The target is a NIPSNAP family protein from Gluconacetobacter.

Target sequence: MISEERKYRLVPGSMAEFISLYKAEGYPIISRYATLVGCWTHESGVLNTISFIWSYDSFVERDRQRQLLAANPQWQDFNRKIIGFITFQESIFLKSISLS

Starting antibody Fv, numbered sequentially along each chain: VH: EVQLVESGGGLVQPGGSLRLSCATSGFTIGQSWMSWVRQAPGKGLVWIGEVIAGTDETNYTPSLKDQFTISRDNAKNTLYLQMNSLRAEDTAVYYCTRDLDLGDIPIRGTLEYWGQGTLVTVSS VL: DIQMTQSPSSLSASVGDRVTITCRASQDIRKWLNWYQQKPGKAPKLLIYYTSRLESGVPSRFSGSGSGTDFTFTISSLQPEDIATYYCQQSDSSPVTFGQGTKLEIK

This is the structural model for those sequences.
């Protein structure tokens, strides 16, 4: 099991519209290819930033699912709607640890 | 490093056929949008068509659809252009291209990487 | 298909000059307009995408603006290495289409 944080910095003032569009169109699509662990807006540090954490069974499975997602026409249309909001993005892979 | 290297160009007679290859490295060809673009000597750029990331599906400039077929072999990291019924106006340098990808957001139709091209000459 | 018309078809300018090239689309393409540079004997190189975003490694003297049908490409201070043909290209609709090109020469 691996997790990936997708961090998006947005044009100032666009967070509410981005979330609305992602909720209405983006999430119904991408959730067929990945499991959402959580989604957060950044309240300190670099502002106008939102993070999604996704989980996959493995890196191989992630690569397969991301390829299928990229080929989805509705996902392609959604990306064309959101590209204007995004000024920076970052991917961070995370490994689970046990504290018990 | 992303690299695209076209090959298979040369002299062909009118009515002939030719298959161009684009050898790729530095990325996974099956996860990318890729295109073929041509440029006749001294002329502008003409987009021929594309293969869609994650599939074997293709789109073409409508006037060229019946003459050209784009395919790929993911195991060999190679994109192909099959050209049929060639005419003098098909004389051009043929480029393969890969679309811009900003991580998980592919920018379809924005041609970021280009090979150096291969010349096809259609002459009797 | 969307027709892309560039102006001028060619121009000459001196080093240090401000150079402006325009591109007009036959229909609204929003901001889906790219600019490419092609030096003699070389493949085209992406300079600007989505109207105004610079590709990585592209000098800041290059810029783009516009929306809808009318777009502008600018070199703020022409350098000798900017001798090239410049193409605009729309990516709003399939098939993607290019302008006819603008050949830029140094006086």
């Amino acid at each position: 099991m691996i997790s990936e944080e997708r961090k998006y910095r947005l044009v100032p003032g666009s967070m509410a519209e981005f979330i609305s569009l992602y909720k209405a169109e983006g999430y119904p699509i991408i959730s067929r290819y990945a499991t959402l662990v959580g989604c957060w807006t950044h309240e300190s540090g670099v502002l106008n930033t939102i993070s999604f954490i996704w989980s996959y069974d493995s890196f191989v499975e992630r690569d397969r699912q991301r390829q299928l997602l990229a080929a989805n026409p509705q996902w392609q249309d959604f990306n064309r709607k959101i590209i204007g909001f995004i000024t920076f993005q970052e991917s961070i892979f995370l490994k689970s640890i046990s504290l018990s | 490093e992303v690299q695209l290297v076209e090959s298979g160009g040369g002299l062909v007679q009118p009515g002939g056929s030719l298959r161009l290859s684009c050898a790729t490295s530095g990325f996974t060809i099956g996860q990318s949008w890729m295109s073929w673009v041509r440029q006749a000597p001294g002329k502008g750029l003409v987009w021929i068509g594309e293969v869609i990331a994650g599939t074997d599906e293709t789109n073409y400039t409508p006037s060229l659809k019946d003459q050209f077929t784009i395919s790929r072999d993911n195991a060999k990291n190679t994109l192909y252009l099959q050209m049929n019924s060639l005419r003098a106006e098909d004389t051009a340098v043929y480029y393969c291209t890969r679309d811009l990808d900003l991580g998980d957001i592919p920018i379809r139709g924005t041609l970021e990487y280009w090979g150096q091209g291969t010349l096809v000459t259609v002459s009797s | 298909d969307i027709q892309m018309t560039q102006s001028p078809s060619s121009l000459s300018a001196s080093v240090g000059d401000r150079v402006t090239i325009t591109c007009r689309a036959s229909q609204d393409i929003r901001k889906w307009l790219n600019w490419y540079q092609q030096k003699p004997g070389k493949a085209p190189k992406l300079l600007i995408y989505y109207t105004s975003r610079l590709e990585s490694g592209v000098p800041s003297r290059f810029s783009g603006s516009g929306s809808g049908t009318d777009f502008t490409f600018t070199i703020s201070s022409l350098q000798p290495e900017d001798i090239a043909t410049y193409y605009c290209q729309q990516s709003d609709s399939s098939p993607v289409t290019f302008g006819q090109g603008t050949k830029l020469e140094i006086k």

All structures and binding effects described here are computed predictions, not measurements.

## Step 1: heavy I107G

Q: Heavy I107, in CDR-H3, packs against target I83. Is I107G predicted to strengthen the binder's hold?

A: No, predicted binding gets weaker, and the variant cannot be placed reliably on the target. Glycine probably costs both a hydrophobic contact and some loop stiffness. The starting design remains the current lead.

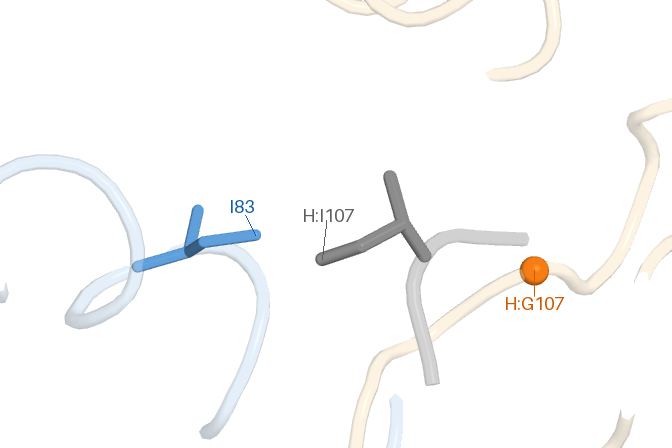
Heavy I107G near target I83, with the old side chain gray, the new one orange and target residues blue. These views use one predicted model apiece and draw its polar contacts as dashes; the discussion ignores those that don't recur across predictions.

## Step 2: heavy G54T/P106Y

Q: Heavy G54, in CDR-H2, grazes target Q67 and A71, while heavy P106, in CDR-H3, brushes target N79. What does G54T/P106Y do to the modelled strength of the complex?

A: It weakens it, leaving no dependable binding geometry, so the pair is dropped. Glycine and proline both shape loops, and either replacement could be responsible.

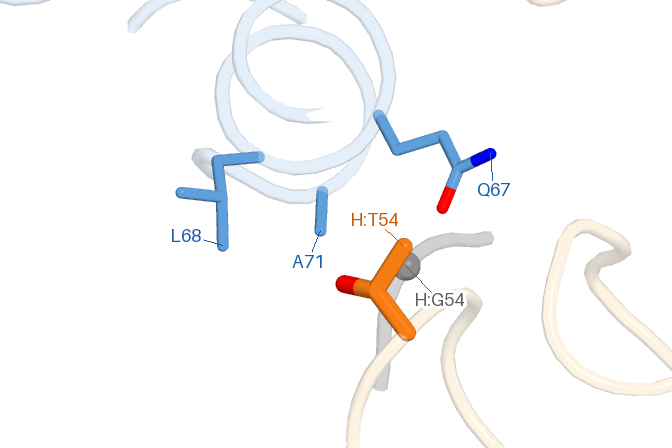
Heavy G54T with target Q67, L68 and A71.

## Step 3: light R30K

Q: Light R30, in CDR-L1, sits near the similarly charged target R80. After R30K, is the binder expected to attach better?

A: Yes, it is predicted to attach better, and this variant becomes the current lead. Light K30 has no lasting target contact. Lysine is still positive, so the likely benefit is that its charge no longer sits close to target R80.

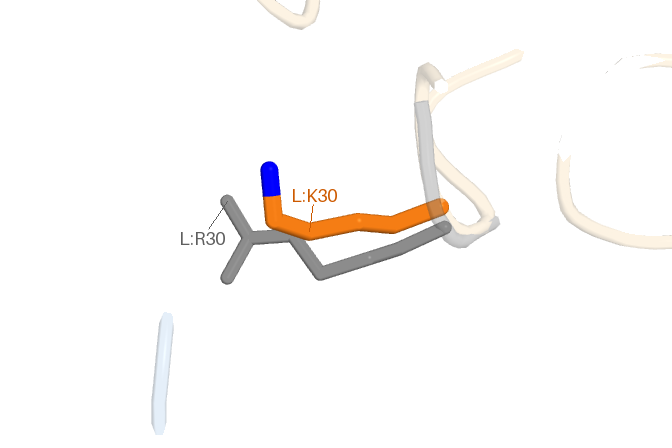
Light R30K, with no target residue near enough to draw.

## Step 4: heavy Q31P/T110I

Q: Heavy Q31, in CDR-H1, packs against target Q67, and heavy T110, in CDR-H3, has no regular partner. Does predicted binding go down with Q31P/T110I?

A: No, it rises sharply, and both substitutions join the current lead. Heavy P31 skims target R66, Q67 and A70, and heavy I110 just reaches target I83. Heavy I105 gains packing against target Y8 and I82, while heavy L102 trades target I83 and Q89 for I86. Light R53 loses its hydrogen bond to the target I83 backbone. A better-seated CDR-H3 may explain the gain, but neither substitution can be credited alone.

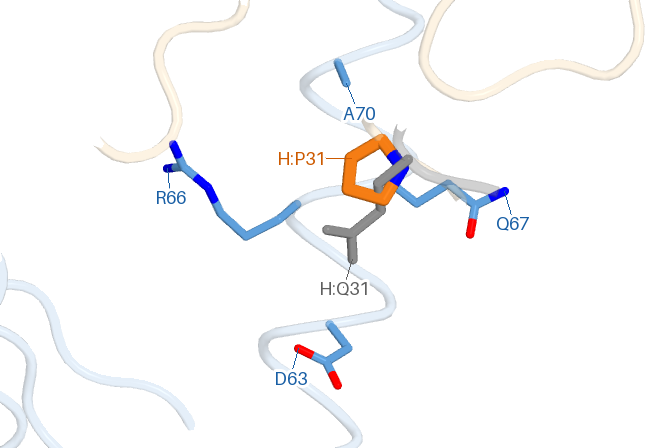
Heavy Q31P with target D63, R66, Q67 and A70.

## Step 5: heavy G54D/R108Y

Q: Heavy G54 lies lightly against target Q67, A70 and A71. Heavy R108, in CDR-H3, hydrogen-bonds through its backbone to target R80, despite their like charges. Is G54D/R108Y predicted to enhance affinity, reduce it or be neutral?

A: It is predicted to reduce affinity greatly, and no reliable complex emerges. Aspartate may crowd the target helix, although the tyrosine could also contribute. Neither is kept.

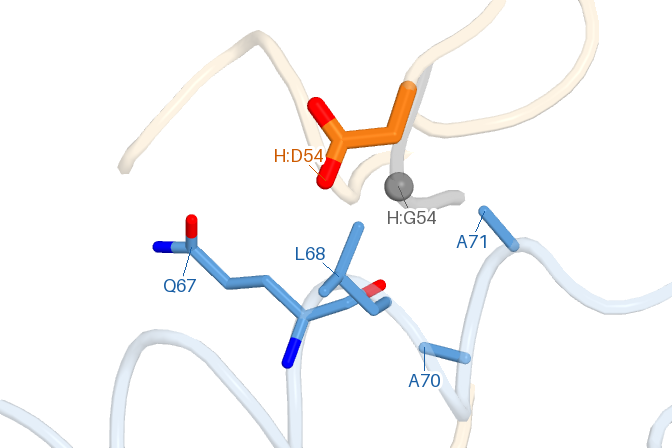
Heavy G54D with target Q67, L68, A70 and A71.

## Step 6: heavy G30F

Q: Heavy G30, in CDR-H1, makes glancing contact with target Q67. Does G30F tighten the modelled grip?

A: No, predicted binding weakens, so glycine stays. The ring still only grazes target Q67. Heavy P31 now packs against that residue and heavy L102 returns to target I83 and Q89, but heavy T55 loses target A71 and heavy D104 loses its salt bridge to target R66. The added bulk seems to shift the binder without finding a pocket.

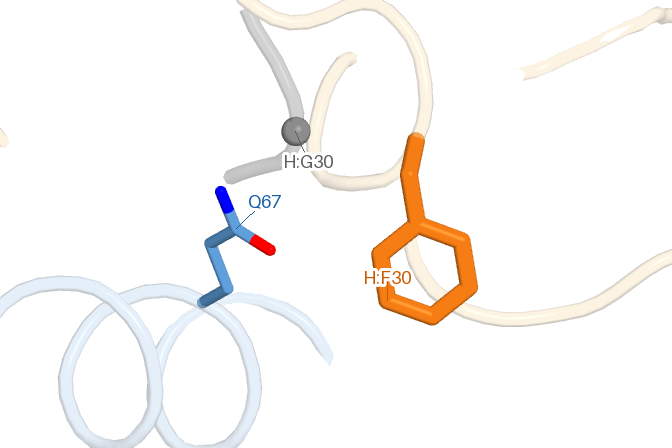
Heavy G30F beside target Q67.

## Step 7: heavy I105P

Q: Heavy I105, in CDR-H3, nestles against target Y8, N79 and I82. How does I105P affect the computed strength of the complex?

A: It weakens it severely, with no trustworthy placement of the binder. Proline probably cannot fill this largely hydrophobic site between strand and helix, and it may distort the loop. Isoleucine stays.

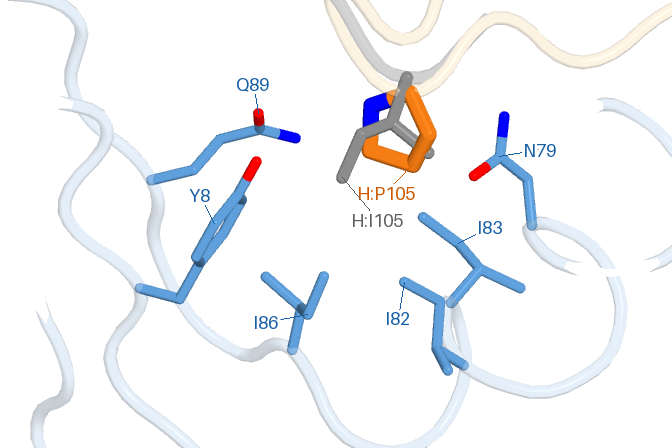
Heavy I105P with target Y8, N79, I82 and their neighbours.

## Step 8: heavy P31D

Q: Heavy P31 skims target R66, Q67 and A70. Is attachment predicted to improve after P31D?

A: No, it is predicted to be much poorer, so proline stays. Heavy D31 only brushes target Q67 and forms no salt bridge with nearby R66. Heavy D104 loses its own bridge to that arginine, heavy I105 loses target I82, and heavy L102 slips back toward target I83 and Q89. Proline may help hold an arrangement that aspartate cannot.

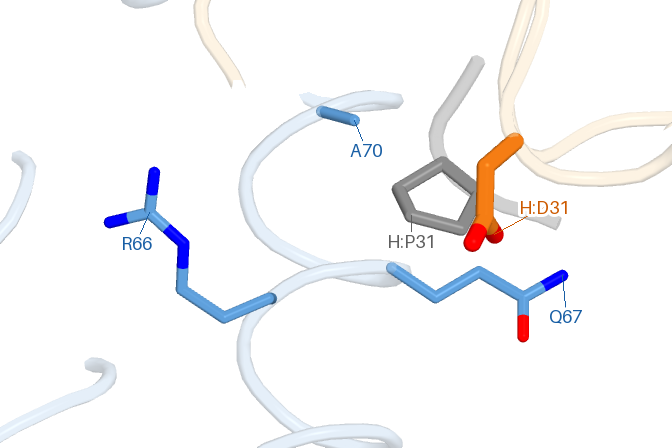
Heavy P31D with target R66, Q67 and A70.

## Step 9: heavy T28I

Q: Heavy T28, in CDR-H1, is in faint contact with target D63. Does predicted binding drop with T28I?

A: No, it stays about level, and the current lead is unchanged. Heavy I28 packs against target D63, but a hydrophobic side chain presumably gains little from a charged partner.

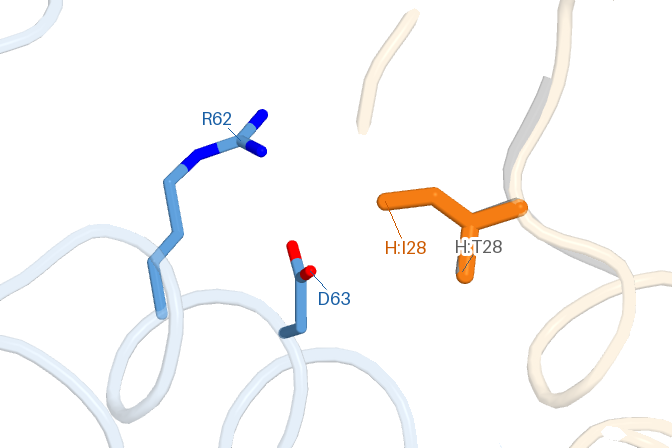
Heavy T28I near target R62 and D63.

## Step 10: heavy G54N

Q: Heavy G54 just meets target Q67, A70 and A71. How would you classify the predicted effect of G54N on affinity: enhancing, reducing or neutral?

A: Strongly reducing, with no dependable docked structure, so glycine stays. This time the position changes alone. Together with the threonine and aspartate variants, the result suggests little room for a side chain, or a turn that needs glycine's backbone freedom.

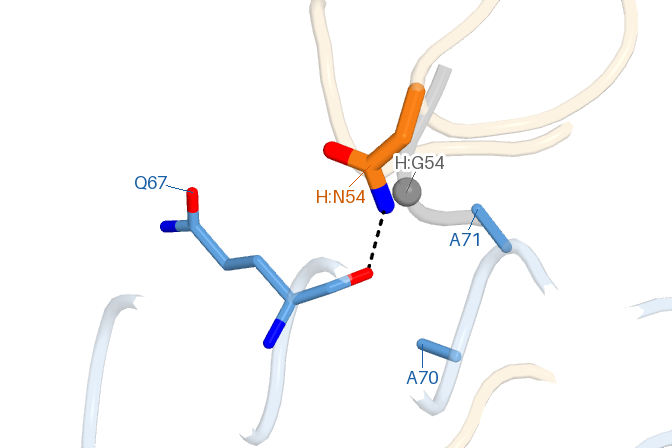
Heavy G54N facing target Q67, A70 and A71.

## Step 11: heavy D104T

Q: Heavy D104, in CDR-H3, forms a salt bridge with target R66 but also lies near the negative target E4. Should D104T strengthen the hold?

A: No, predicted binding stays roughly where it was, and aspartate is retained. The heavy T104 backbone hydrogen-bonds to target W75, and the heavy L102 backbone to target R6. These bonds and the relief of repulsion plausibly offset the lost salt bridge.

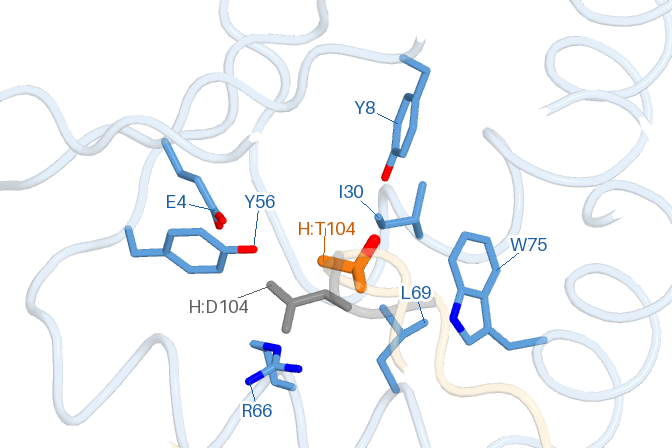
Heavy D104T among target residues including E4, Y8, R66 and W75.

## Step 12: heavy R108K/light Y50H

Q: Heavy R108 makes a backbone hydrogen bond to the like-charged target R80, and light Y50, in CDR-L2, rests on target I83 and G84. What do heavy R108K and light Y50H together do to the modelled complex?

A: They weaken it, and neither is carried forward. Heavy K108 merely brushes target R80, light H50 keeps target I83 but loses G84, and heavy T55 leaves target A71. The missing hydrogen bond or the smaller, more polar ring could account for this.

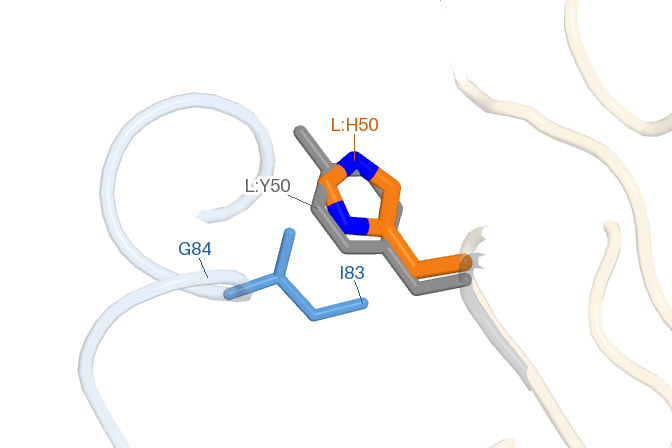
Light Y50H with target I83 and G84.

## Step 13: heavy W33Y/light S91Y

Q: Heavy W33, in CDR-H1, packs against target Q76, and the backbone of light S91, in CDR-L3, hydrogen-bonds to target R80. With heavy W33Y and light S91Y, is better attachment expected?

A: No, predicted attachment is far weaker, and the pair is set aside. Both tyrosines preserve the old contacts. Heavy L102 loses target I86, while light R53 gains a hydrogen bond to that residue's backbone. These shifts do not explain so large a fall.

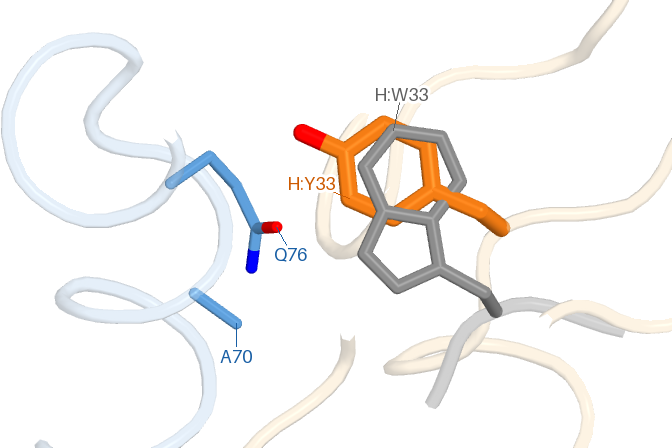
Heavy W33Y with target A70 and Q76.

## Step 14: light S91T

Q: Light S91 reaches target R80 through its backbone. Does S91T lower predicted binding?

A: Yes, steeply, so serine stays. The hydrogen bond survives, but heavy I105 loses target I82, the heavy P106 backbone loses its bond to target N79, and heavy L102 moves from target I86 to I83 and Q89. A larger residue here may disturb CDR-H3 indirectly, which could also apply to the earlier tyrosine.

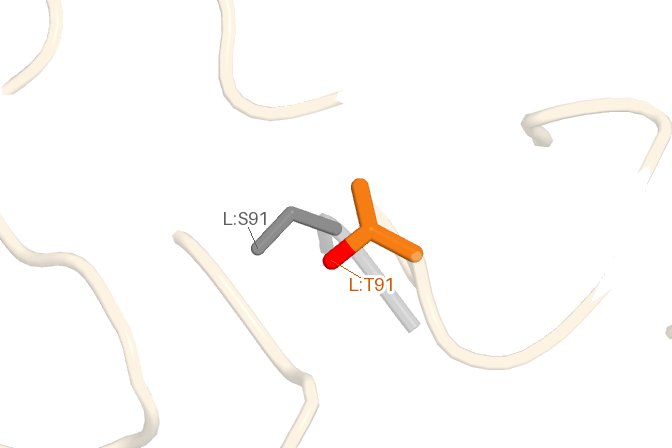
Light S91T, with no target residue within drawing range.

## Step 15: light W32Q

Q: Light W32, in CDR-L1, packs against target R80 and I83. Is W32Q expected to be affinity-enhancing, affinity-reducing or neutral?

A: Markedly affinity-reducing in the prediction, so tryptophan stays. Light Q32 only grazes target R80 and loses I83, although heavy P31 gains packing against target Q67. The broad indole ring probably covers arginine and isoleucine in a way that a slim, polar side chain cannot.

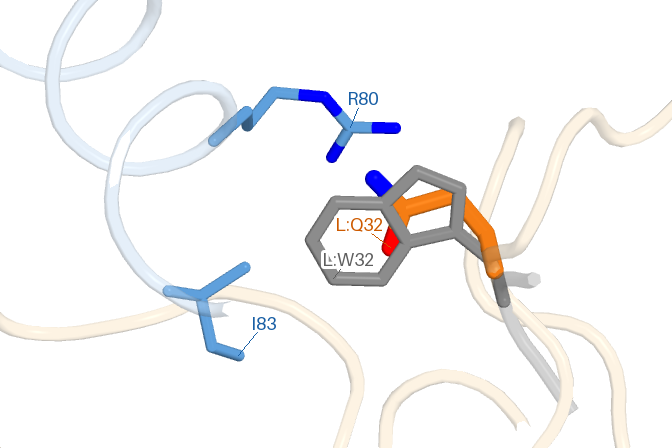
Light W32Q with target R80 and I83.

## Step 16: heavy W33F

Q: Heavy W33 rests against target Q76. Does W33F strengthen the predicted hold?

A: Yes, predicted binding strengthens, and this variant becomes the current lead. Heavy F33 keeps the contact with target Q76. Heavy L102 loses target I86 and heavy D104 loses its salt bridge to target R66, while the charge of heavy R108 no longer sits near target R80. That relief may help, but it also occurs in step 13, so the contacts leave the gain unexplained. The earlier fall could stem from the hydroxyl of heavy Y33 or from light Y91.

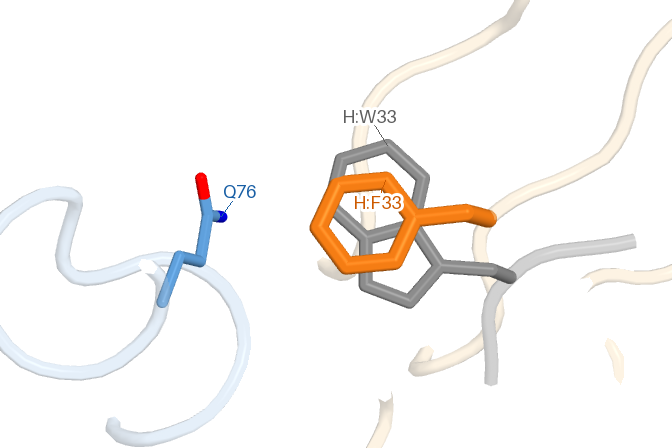
Heavy W33F against target Q76.

## The resulting design

The best design combines heavy Q31P/W33F/T110I with light R30K. It is predicted to bind far better than the starting design, and its interface is modelled with confidence.

Final sequence: VH: EVQLVESGGGLVQPGGSLRLSCATSGFTIGPSFMSWVRQAPGKGLVWIGEVIAGTDETNYTPSLKDQFTISRDNAKNTLYLQMNSLRAEDTAVYYCTRDLDLGDIPIRGILEYWGQGTLVTVSS VL: DIQMTQSPSSLSASVGDRVTITCRASQDIKKWLNWYQQKPGKAPKLLIYYTSRLESGVPSRFSGSGSGTDFTFTISSLQPEDIATYYCQQSDSSPVTFGQGTKLEIK

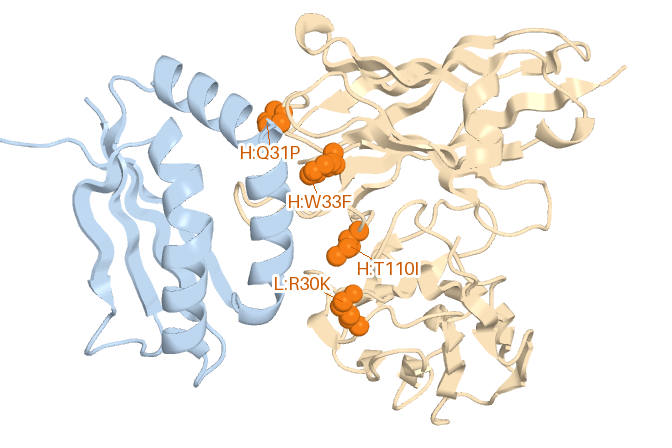
The whole final complex, with the target pale blue, the binder pale orange and side chains that differ from the start as orange spheres.

## What the target wants

The predictions favor hydrophobic and aromatic cover for the target helix running through N79, R80, I82 and I83. Heavy I105 reaches target Y8, N79 and I82, heavy I107 packs against target N79 and I83, and light W32 covers target R80 and I83. Light Y49 and Y50 also surround target I83. Backbone hydrogen bonds from heavy R108 and light S91 and D92 hold target R80, while light R53 bonds to the target backbone at I83, G84 and I86.

Elsewhere, the models prefer phenylalanine at heavy 33 against target Q76, lysine over arginine at light 30, and heavy P31 together with I110. Heavy D104 ends up forming salt bridges with target R6 and R62, yet its charge appears optional, since threonine does about as well when tried.

The predictions argue against replacing heavy G54, adding bulk at heavy 30 or light 91, and putting aspartate at heavy 31. They also disfavor trimming the large nonpolar side chains at heavy 105, heavy 107 and light 32.